# Varying a nanobody against a DUF424 domain-containing protein

A leucine on one of the target's strands lay at the heart of this site, with side chains from the nanobody's CDR1 and CDR2 gathered around it. The target was a DUF424 domain-containing protein from Nitrososphaerota, or possibly one domain of it.

Target sequence: MFSARSSVYDGNRMLNICDLRMLGSEVAEGELVMRISESCYGGQRVGEEEAAGLLEGSSIINMAGRECVELSIRLGIGSRDAVRHIDGVPFLLVFKA

Starting nanobody: EVQLVESGGGLVKPGGSLRLSCAASGFTLSDYLNFWFRQAPGKEREFVSAINGVGLTLYADSVKGRFTISRDNAKNSLYLQMNSLRAEDTAVYYCVTQQDSEGTGEVYWGQGTLVTVSS

The predicted pose of the binder on its target:
Amino acid sequence: MFSARSSVYDGNRMLNICDLRMLGSEVAEGELVMRISESCYGGQRVGEEEAAGLLEGSSIINMAGRECVELSIRLGIGSRDAVRHIDGVPFLLVFKA
Amino acid sequence: EVQLVESGGGLVKPGGSLRLSCAASGFTLSDYLNFWFRQAPGKEREFVSAINGVGLTLYADSVKGRFTISRDNAKNSLYLQMNSLRAEDTAVYYCVTQQDSEGTGEVYWGQGTLVTVSS
Repeated sequence: MFSARSSVYDGNRMLNICDLRMLGSEVAEGELVMRISESCYGGQRVGEEEAAGLLEGSSIINMAGRECVELSIRLGIGSRDAVRHIDGVPFLLVFKA
Repeated sequence: EVQLVESGGGLVKPGGSLRLSCAASGFTLSDYLNFWFRQAPGKEREFVSAINGVGLTLYADSVKGRFTISRDNAKNSLYLQMNSLRAEDTAVYYCVTQQDSEGTGEVYWGQGTLVTVSS
């Protein structure tokens, strides 16, 4: 299960998506402290099939959590080389031209 | 109230550099995905760069290696360092955030700052 929040520019979708279990969690590395916040990632609860459709339909994709990042990689949308792990949590940011 | 105020635009010769700034108020930048977009005369707005809460960055291919996005969380400010500027970089540059104060589902745009690259 995932939490998905979309925004639109000129008819193109920007997607913030995270594993539902990660929503509200805080990660830290050195002086970096970041919350996987409701304000950024909070939105519609979606299953894997709907999440895949959102990933495929979005131009800019901001991801937090192992399940959504791995899903994006399986779909050929995300690249493992671009993943950043913080506190054991993977994050990925993708631009699909 | 949400505000994005861009600054640092101007006239620069090809090969030169400029640093754009965007001061945000009414919300915390690092809670959202933030962007620079640009619009050249007679063209549609185009994506330039993005940064998320953990500091991951994106760049359009046309600017990769020349432009650097950054954020100063203490100043709640977003920056774009533009190096090796070219005539095709001439545009109005916009600071953009996903803070949707209008409830429309659209991103929030600043007023823009003009960058002109000309001999």

Every structure and effect on binding here is a prediction model's presumably sensible guess, and none was measured. Numbering runs sequentially along each chain, following no antibody scheme.

At the start, binder L33, N52, L56 and L58 surrounded that leucine, target L93, while CDR3 lay against target S7, V8, M14 and N16. Each design was made from the best so far, the incumbent, and compared with it.

## L33F, V54Q and L58M

With L33F in CDR1 and V54Q and L58M in CDR2, computed binding went down sharply. Both leucines had touched target L93, and V54 had nestled among target M34, I86 and F91. The variant could not be placed reliably, so its contacts were unknown, and no single mutation could be blamed.

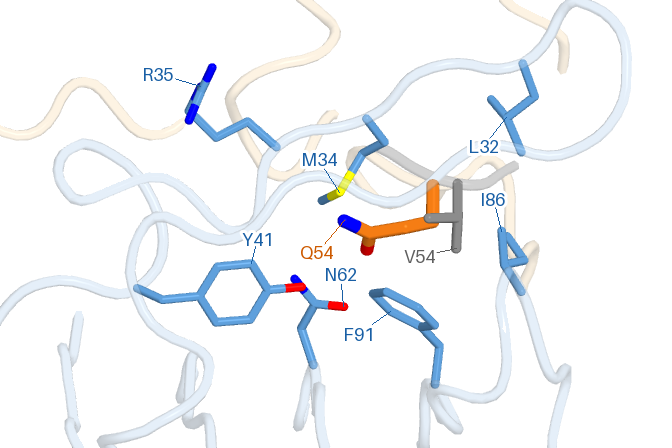
V54Q laid onto the earlier pose near target M34, I86 and F91, with the old side chain gray, the new one orange and target residues blue. Here and below, any dashes link polar atoms that lie close in one sampled model; the text counts only contacts that most of the models share.

## L33W

L33W alone was predicted to bind far more weakly. The CDR1 leucine had rested against target L93, whereas the tryptophan design had no trustworthy binding arrangement. There was probably too little room for an indole ring.

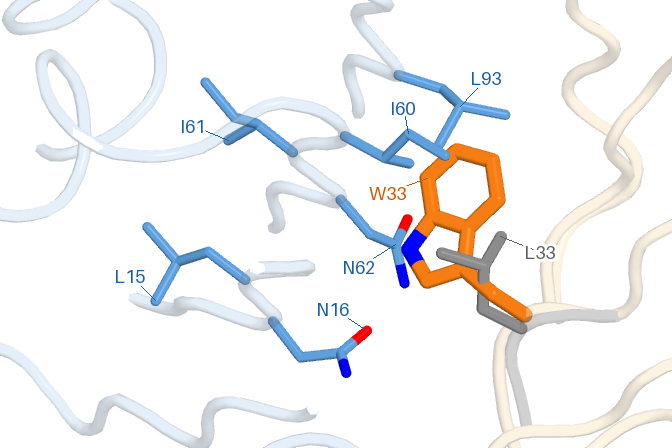
L33W superimposed on the earlier pose, near target I60, N62 and L93.

## L56I, T57I and G105Y

Predicted affinity was about the same with L56I and T57I in CDR2 and G105Y in CDR3. I56 kept target R84 and F91 but exchanged L92 and L93 for I86, while position 57 stayed peripheral. Y105 gave up a backbone hydrogen bond with target V8, leaned on R5 and S6, and bonded to the backbone of S39 and C40. Gains and losses may have cancelled, and the mutations were not kept.

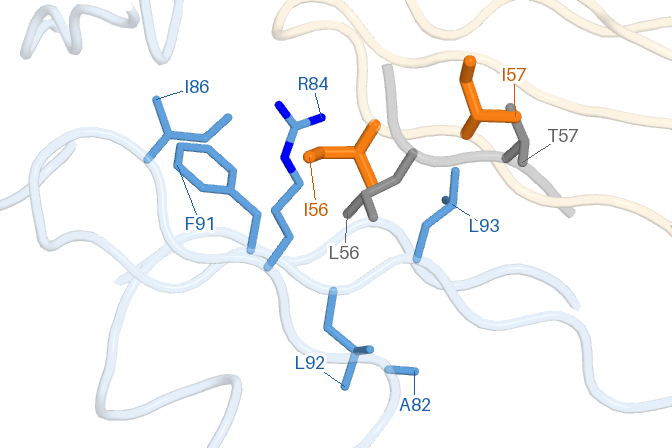
L56I and T57I beside target R84, I86, F91 and L93.

## L56Y

L56Y lowered predicted affinity. The tyrosine retained the leucine's partners, target R84, F91, L92 and L93, and added a hydrogen bond to the backbone of A82. However, binder N52 lost its hold on target L93, suggesting that accommodating the ring disturbed the rest of CDR2.

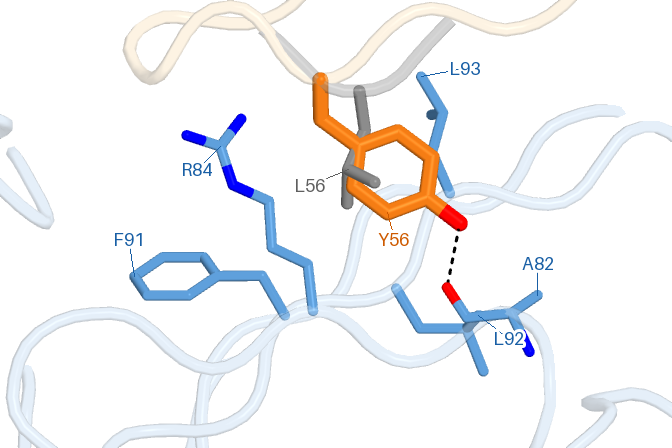
L56Y among target A82, R84, F91, L92 and L93.

## A50W

Computed binding went far down with A50W in CDR2. The alanine had only grazed target L93, while tryptophan reached I60, I61, N62 and L93. Meanwhile binder L33 lost target L93, binder F47 lost target I60, and binder V54 lost its backbone hydrogen bond to target R84. The large ring apparently made its contacts by displacing its neighbours.

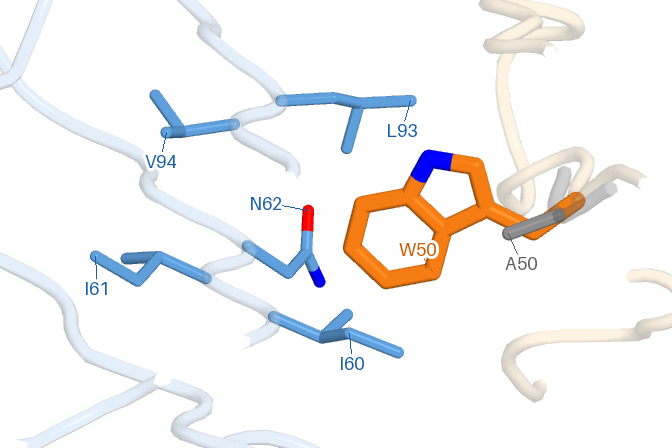
A50W next to target I60, I61, N62 and L93.

## L58V

The L58V design was predicted to bind more tightly and became the incumbent. Valine covered the same target residues as leucine: L93, V94 and F95. Elsewhere, binder L33 gained contact with target N62, and the backbone of binder G105 bonded to target S7. The shorter side chain may have let the nanobody settle more comfortably without giving up this hydrophobic patch.

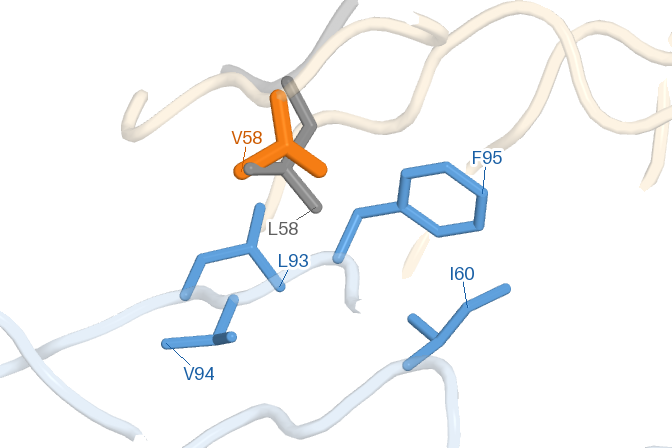
L58V against target I60, L93, V94 and F95.

## N52P

On the new incumbent, N52P in CDR2 gave much lower predicted affinity. Asparagine had hydrogen-bonded to target N62 and touched L93, but proline met only M34. Nearby binder V54 also lost target R84, I86 and F91. Proline cannot donate a hydrogen bond and may have bent the loop, and a new salt bridge from binder D31 to target R35 did not compensate.

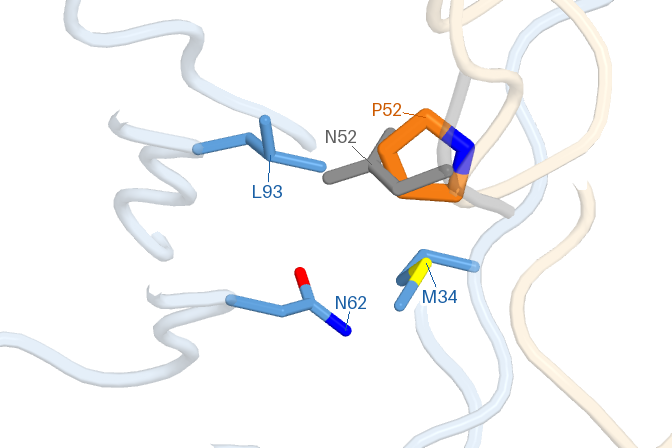
N52P with target M34, N62 and L93.

## N52T

N52T also sent computed binding steeply down. Threonine preserved the contact with target L93 but not the hydrogen bond to N62. Both replacements lost that bond, which suggested that the reach and geometry of the asparagine amide mattered more than polarity alone.

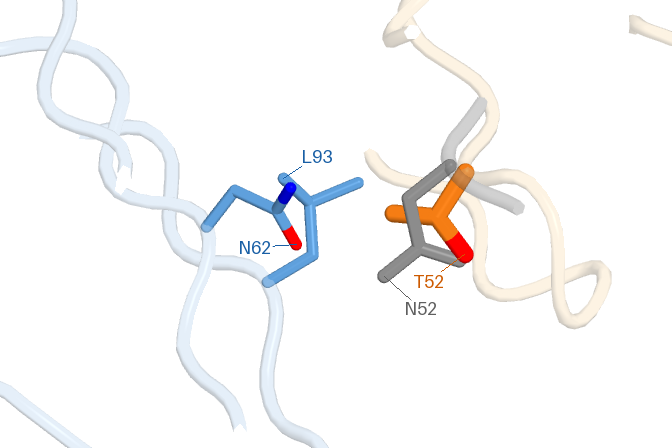
N52T beside target N62 and L93.

## Y59D, G103S and E106D

Combining Y59D in CDR2 with G103S and E106D in CDR3 left computed binding essentially level. Positions 59 and 103 had little target contact before or after. D106 formed a salt bridge with target R5 and a hydrogen bond to S7, which the glutamate had merely brushed. Binder Q98, though, lost its bonds to target S7 and N16, so one polar network seemed to replace another. The incumbent stayed.

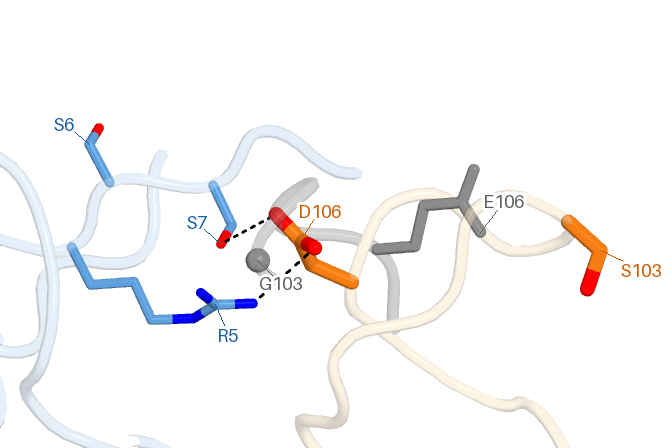
E106D and G103S near target R5, S6 and S7.

## L56V

With L56V, the nanobody was predicted to bind more weakly. Leucine had spanned target R84, F91, L92 and L93, whereas valine reached only R84. The same shortening that suited position 58 appeared to leave this hydrophobic surface uncovered.

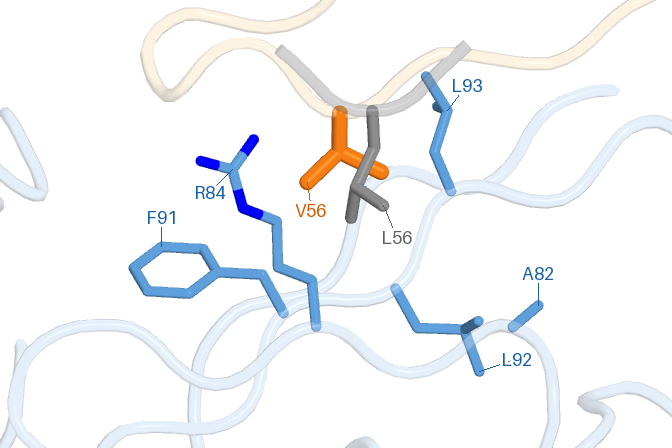
L56V near target R84, F91, L92 and L93.

## L56F, G103L and G105K

Predicted affinity was far lower for L56F, G103L and G105K together. F56 traded target L92 and L93 for I86, L103 found no stable partner, and the backbone at 105 bonded to target V8 in place of S7. Binder V54 lost its bond to target R84, and binder V58 lost target V94. The aromatic ring may have unsettled CDR2, as suspected for tyrosine, but its effect was not isolated.

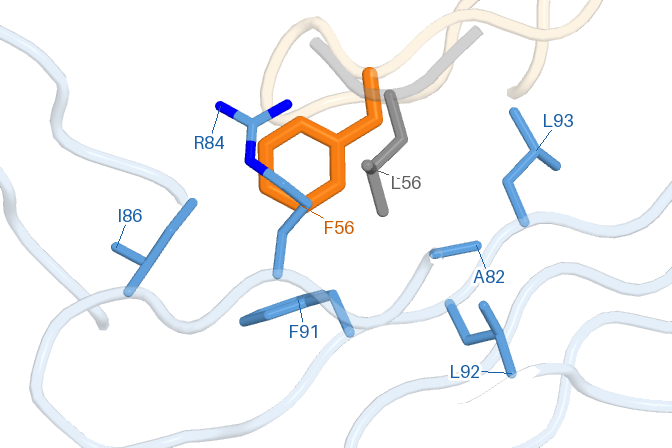
L56F among target R84, I86, F91, L92 and L93.

## L56Q

L56Q made little difference to predicted affinity, and leucine was retained. Glutamine kept the same target neighbours and added hydrogen bonds to the backbone of target A82, F91 and L92. Its methylenes could plausibly stand in for leucine, while the new bonds may only have repaid the cost of taking an amide out of water.

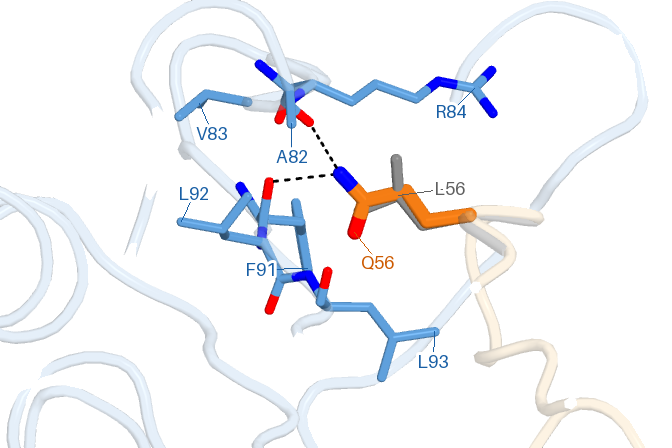
L56Q with target A82, R84, F91, L92 and L93.

## G105N

The G105N design was predicted to bind about as tightly as the incumbent. The glycine's backbone bond to target S7 disappeared, and asparagine made no lasting contact. That bond seemed to contribute little.

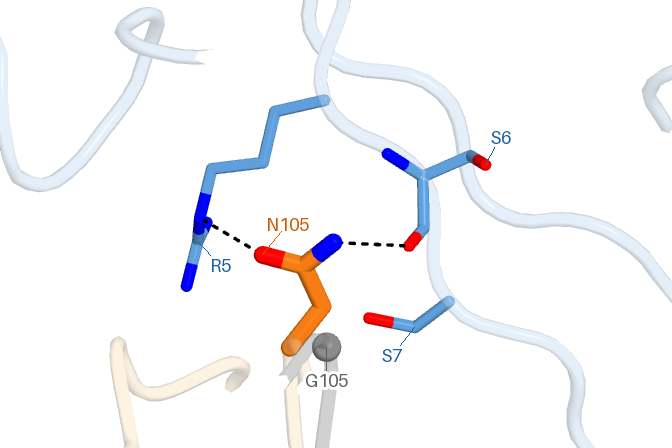
G105N near target R5, S6 and S7.

## G55K

Computed binding held steady with G55K in CDR2. Glycine and lysine alike only skirted target R84, so the added charge probably remained in solvent.

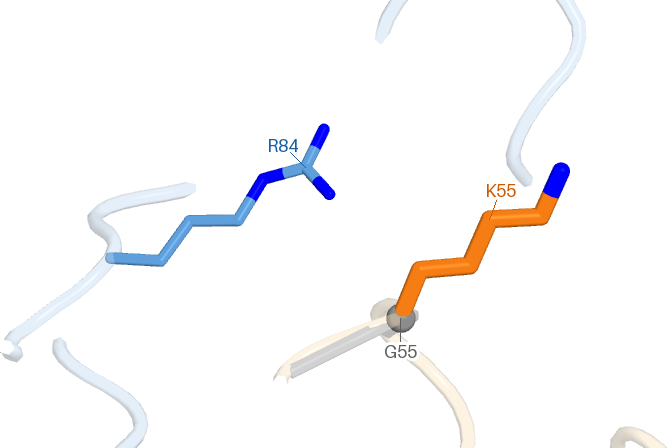
G55K beside target R84.

## G105D

G105D left predicted affinity roughly unchanged. Like asparagine, aspartate gave up the bond to target S7 without finding another partner, again pointing to a tolerant position.

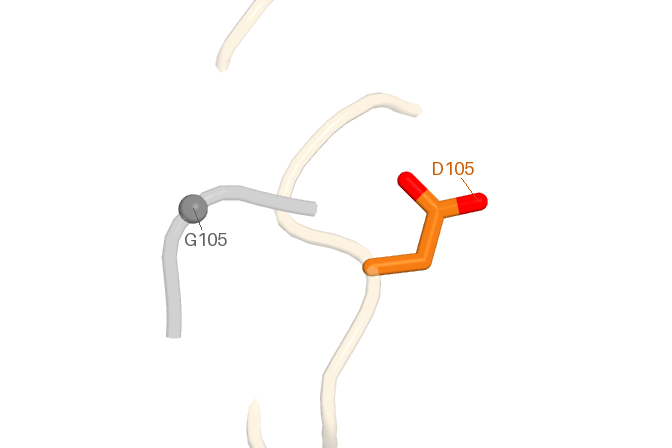
G105D, with the old binder laid onto the new pose and no target residue close enough to draw.

## V107M

After V107M in CDR3, computed binding hardly moved. Methionine kept the valine's contact with target M14 and extended to S7, while binder R45 and W109 gained contact with target Y9. The added contacts did not explain the flat result, and the incumbent still carried only L58V.

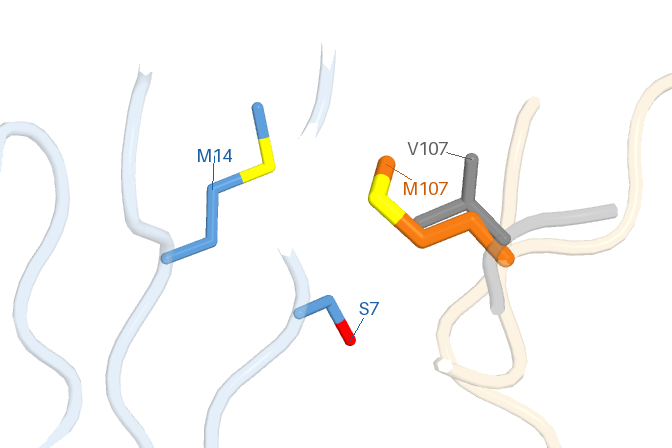
V107M against target S7 and M14.

## L56D

Predicted affinity was lower with L56D. Aspartate retained target L93 but lost R84, F91 and L92, forming no salt bridge with the arginine. A short, charged side chain was probably a poor match for this largely nonpolar surface.

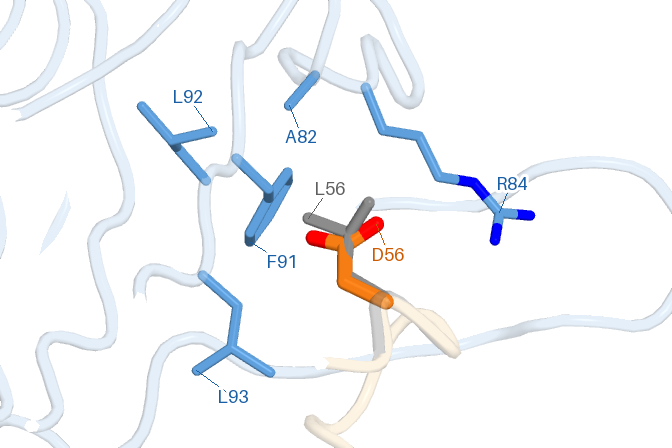
L56D near target R84, F91, L92 and L93.

## L33V, Q98T and V107L

With L33V in CDR1 and Q98T and V107L in CDR3, computed binding went up, and all three were kept. V33 held on to target N62 and exchanged L93 for M14. T98 gave up hydrogen bonds to target S7 and N16 and also settled against M14, while L107 shifted from M14 to S7 and Y9. Binder Y32 gained target C40. A better fit around the methionine was a plausible cause, though no mutation could be credited separately.

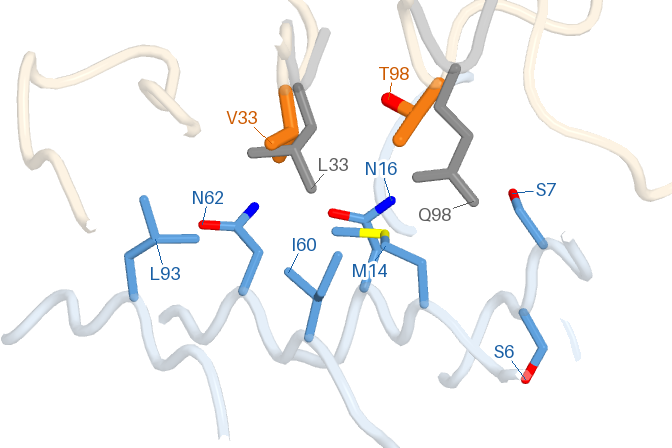
L33V and Q98T around target S7, M14, N16, N62 and L93.

## The resulting nanobody

The best design carried L33V, L58V, Q98T and V107L. It was predicted to bind far more tightly than the start, with a confidently modelled interface.

Final sequence: EVQLVESGGGLVKPGGSLRLSCAASGFTLSDYVNFWFRQAPGKEREFVSAINGVGLTVYADSVKGRFTISRDNAKNSLYLQMNSLRAEDTAVYYCVTTQDSEGTGELYWGQGTLVTVSS

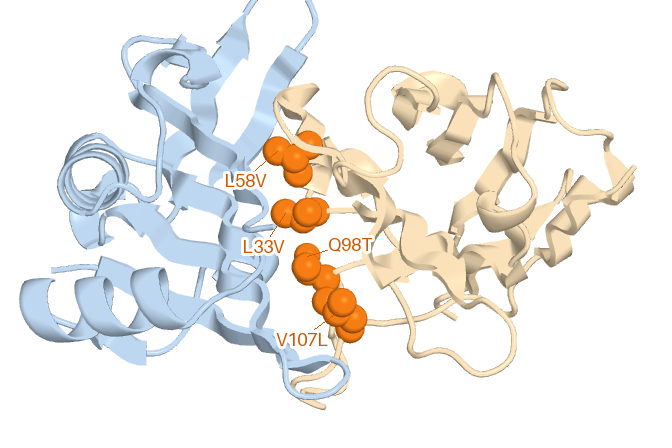
The whole final complex, with the target pale blue, the binder pale orange and the side chains that differ from the start as orange spheres.

## What this target wants from a binder

The predictions favored modestly sized hydrophobic side chains across the target's strands. In CDR2, that meant V54 against target M34, I86 and F91, and V58 against target L93, V94 and F95. Binder position 56 suited an uncharged side chain of medium reach, such as leucine or glutamine, and position 52 favored asparagine bonded to target N62.

Around target M14 and Y9, the preferred binder set was V33, T98 and L107 together. Binder Y32, F35, F37 and F47 supplied aromatic contacts and R45 paired with target D10, although none of these was varied.

The predictions argued against tryptophan at binder positions 33 and 50, proline or threonine at 52, and aromatic, short or acidic residues at 56. The single mutations at 55 and 105 were tolerated but gained nothing. Extra contacts alone did not ensure higher predicted affinity, especially when neighbouring residues lost theirs.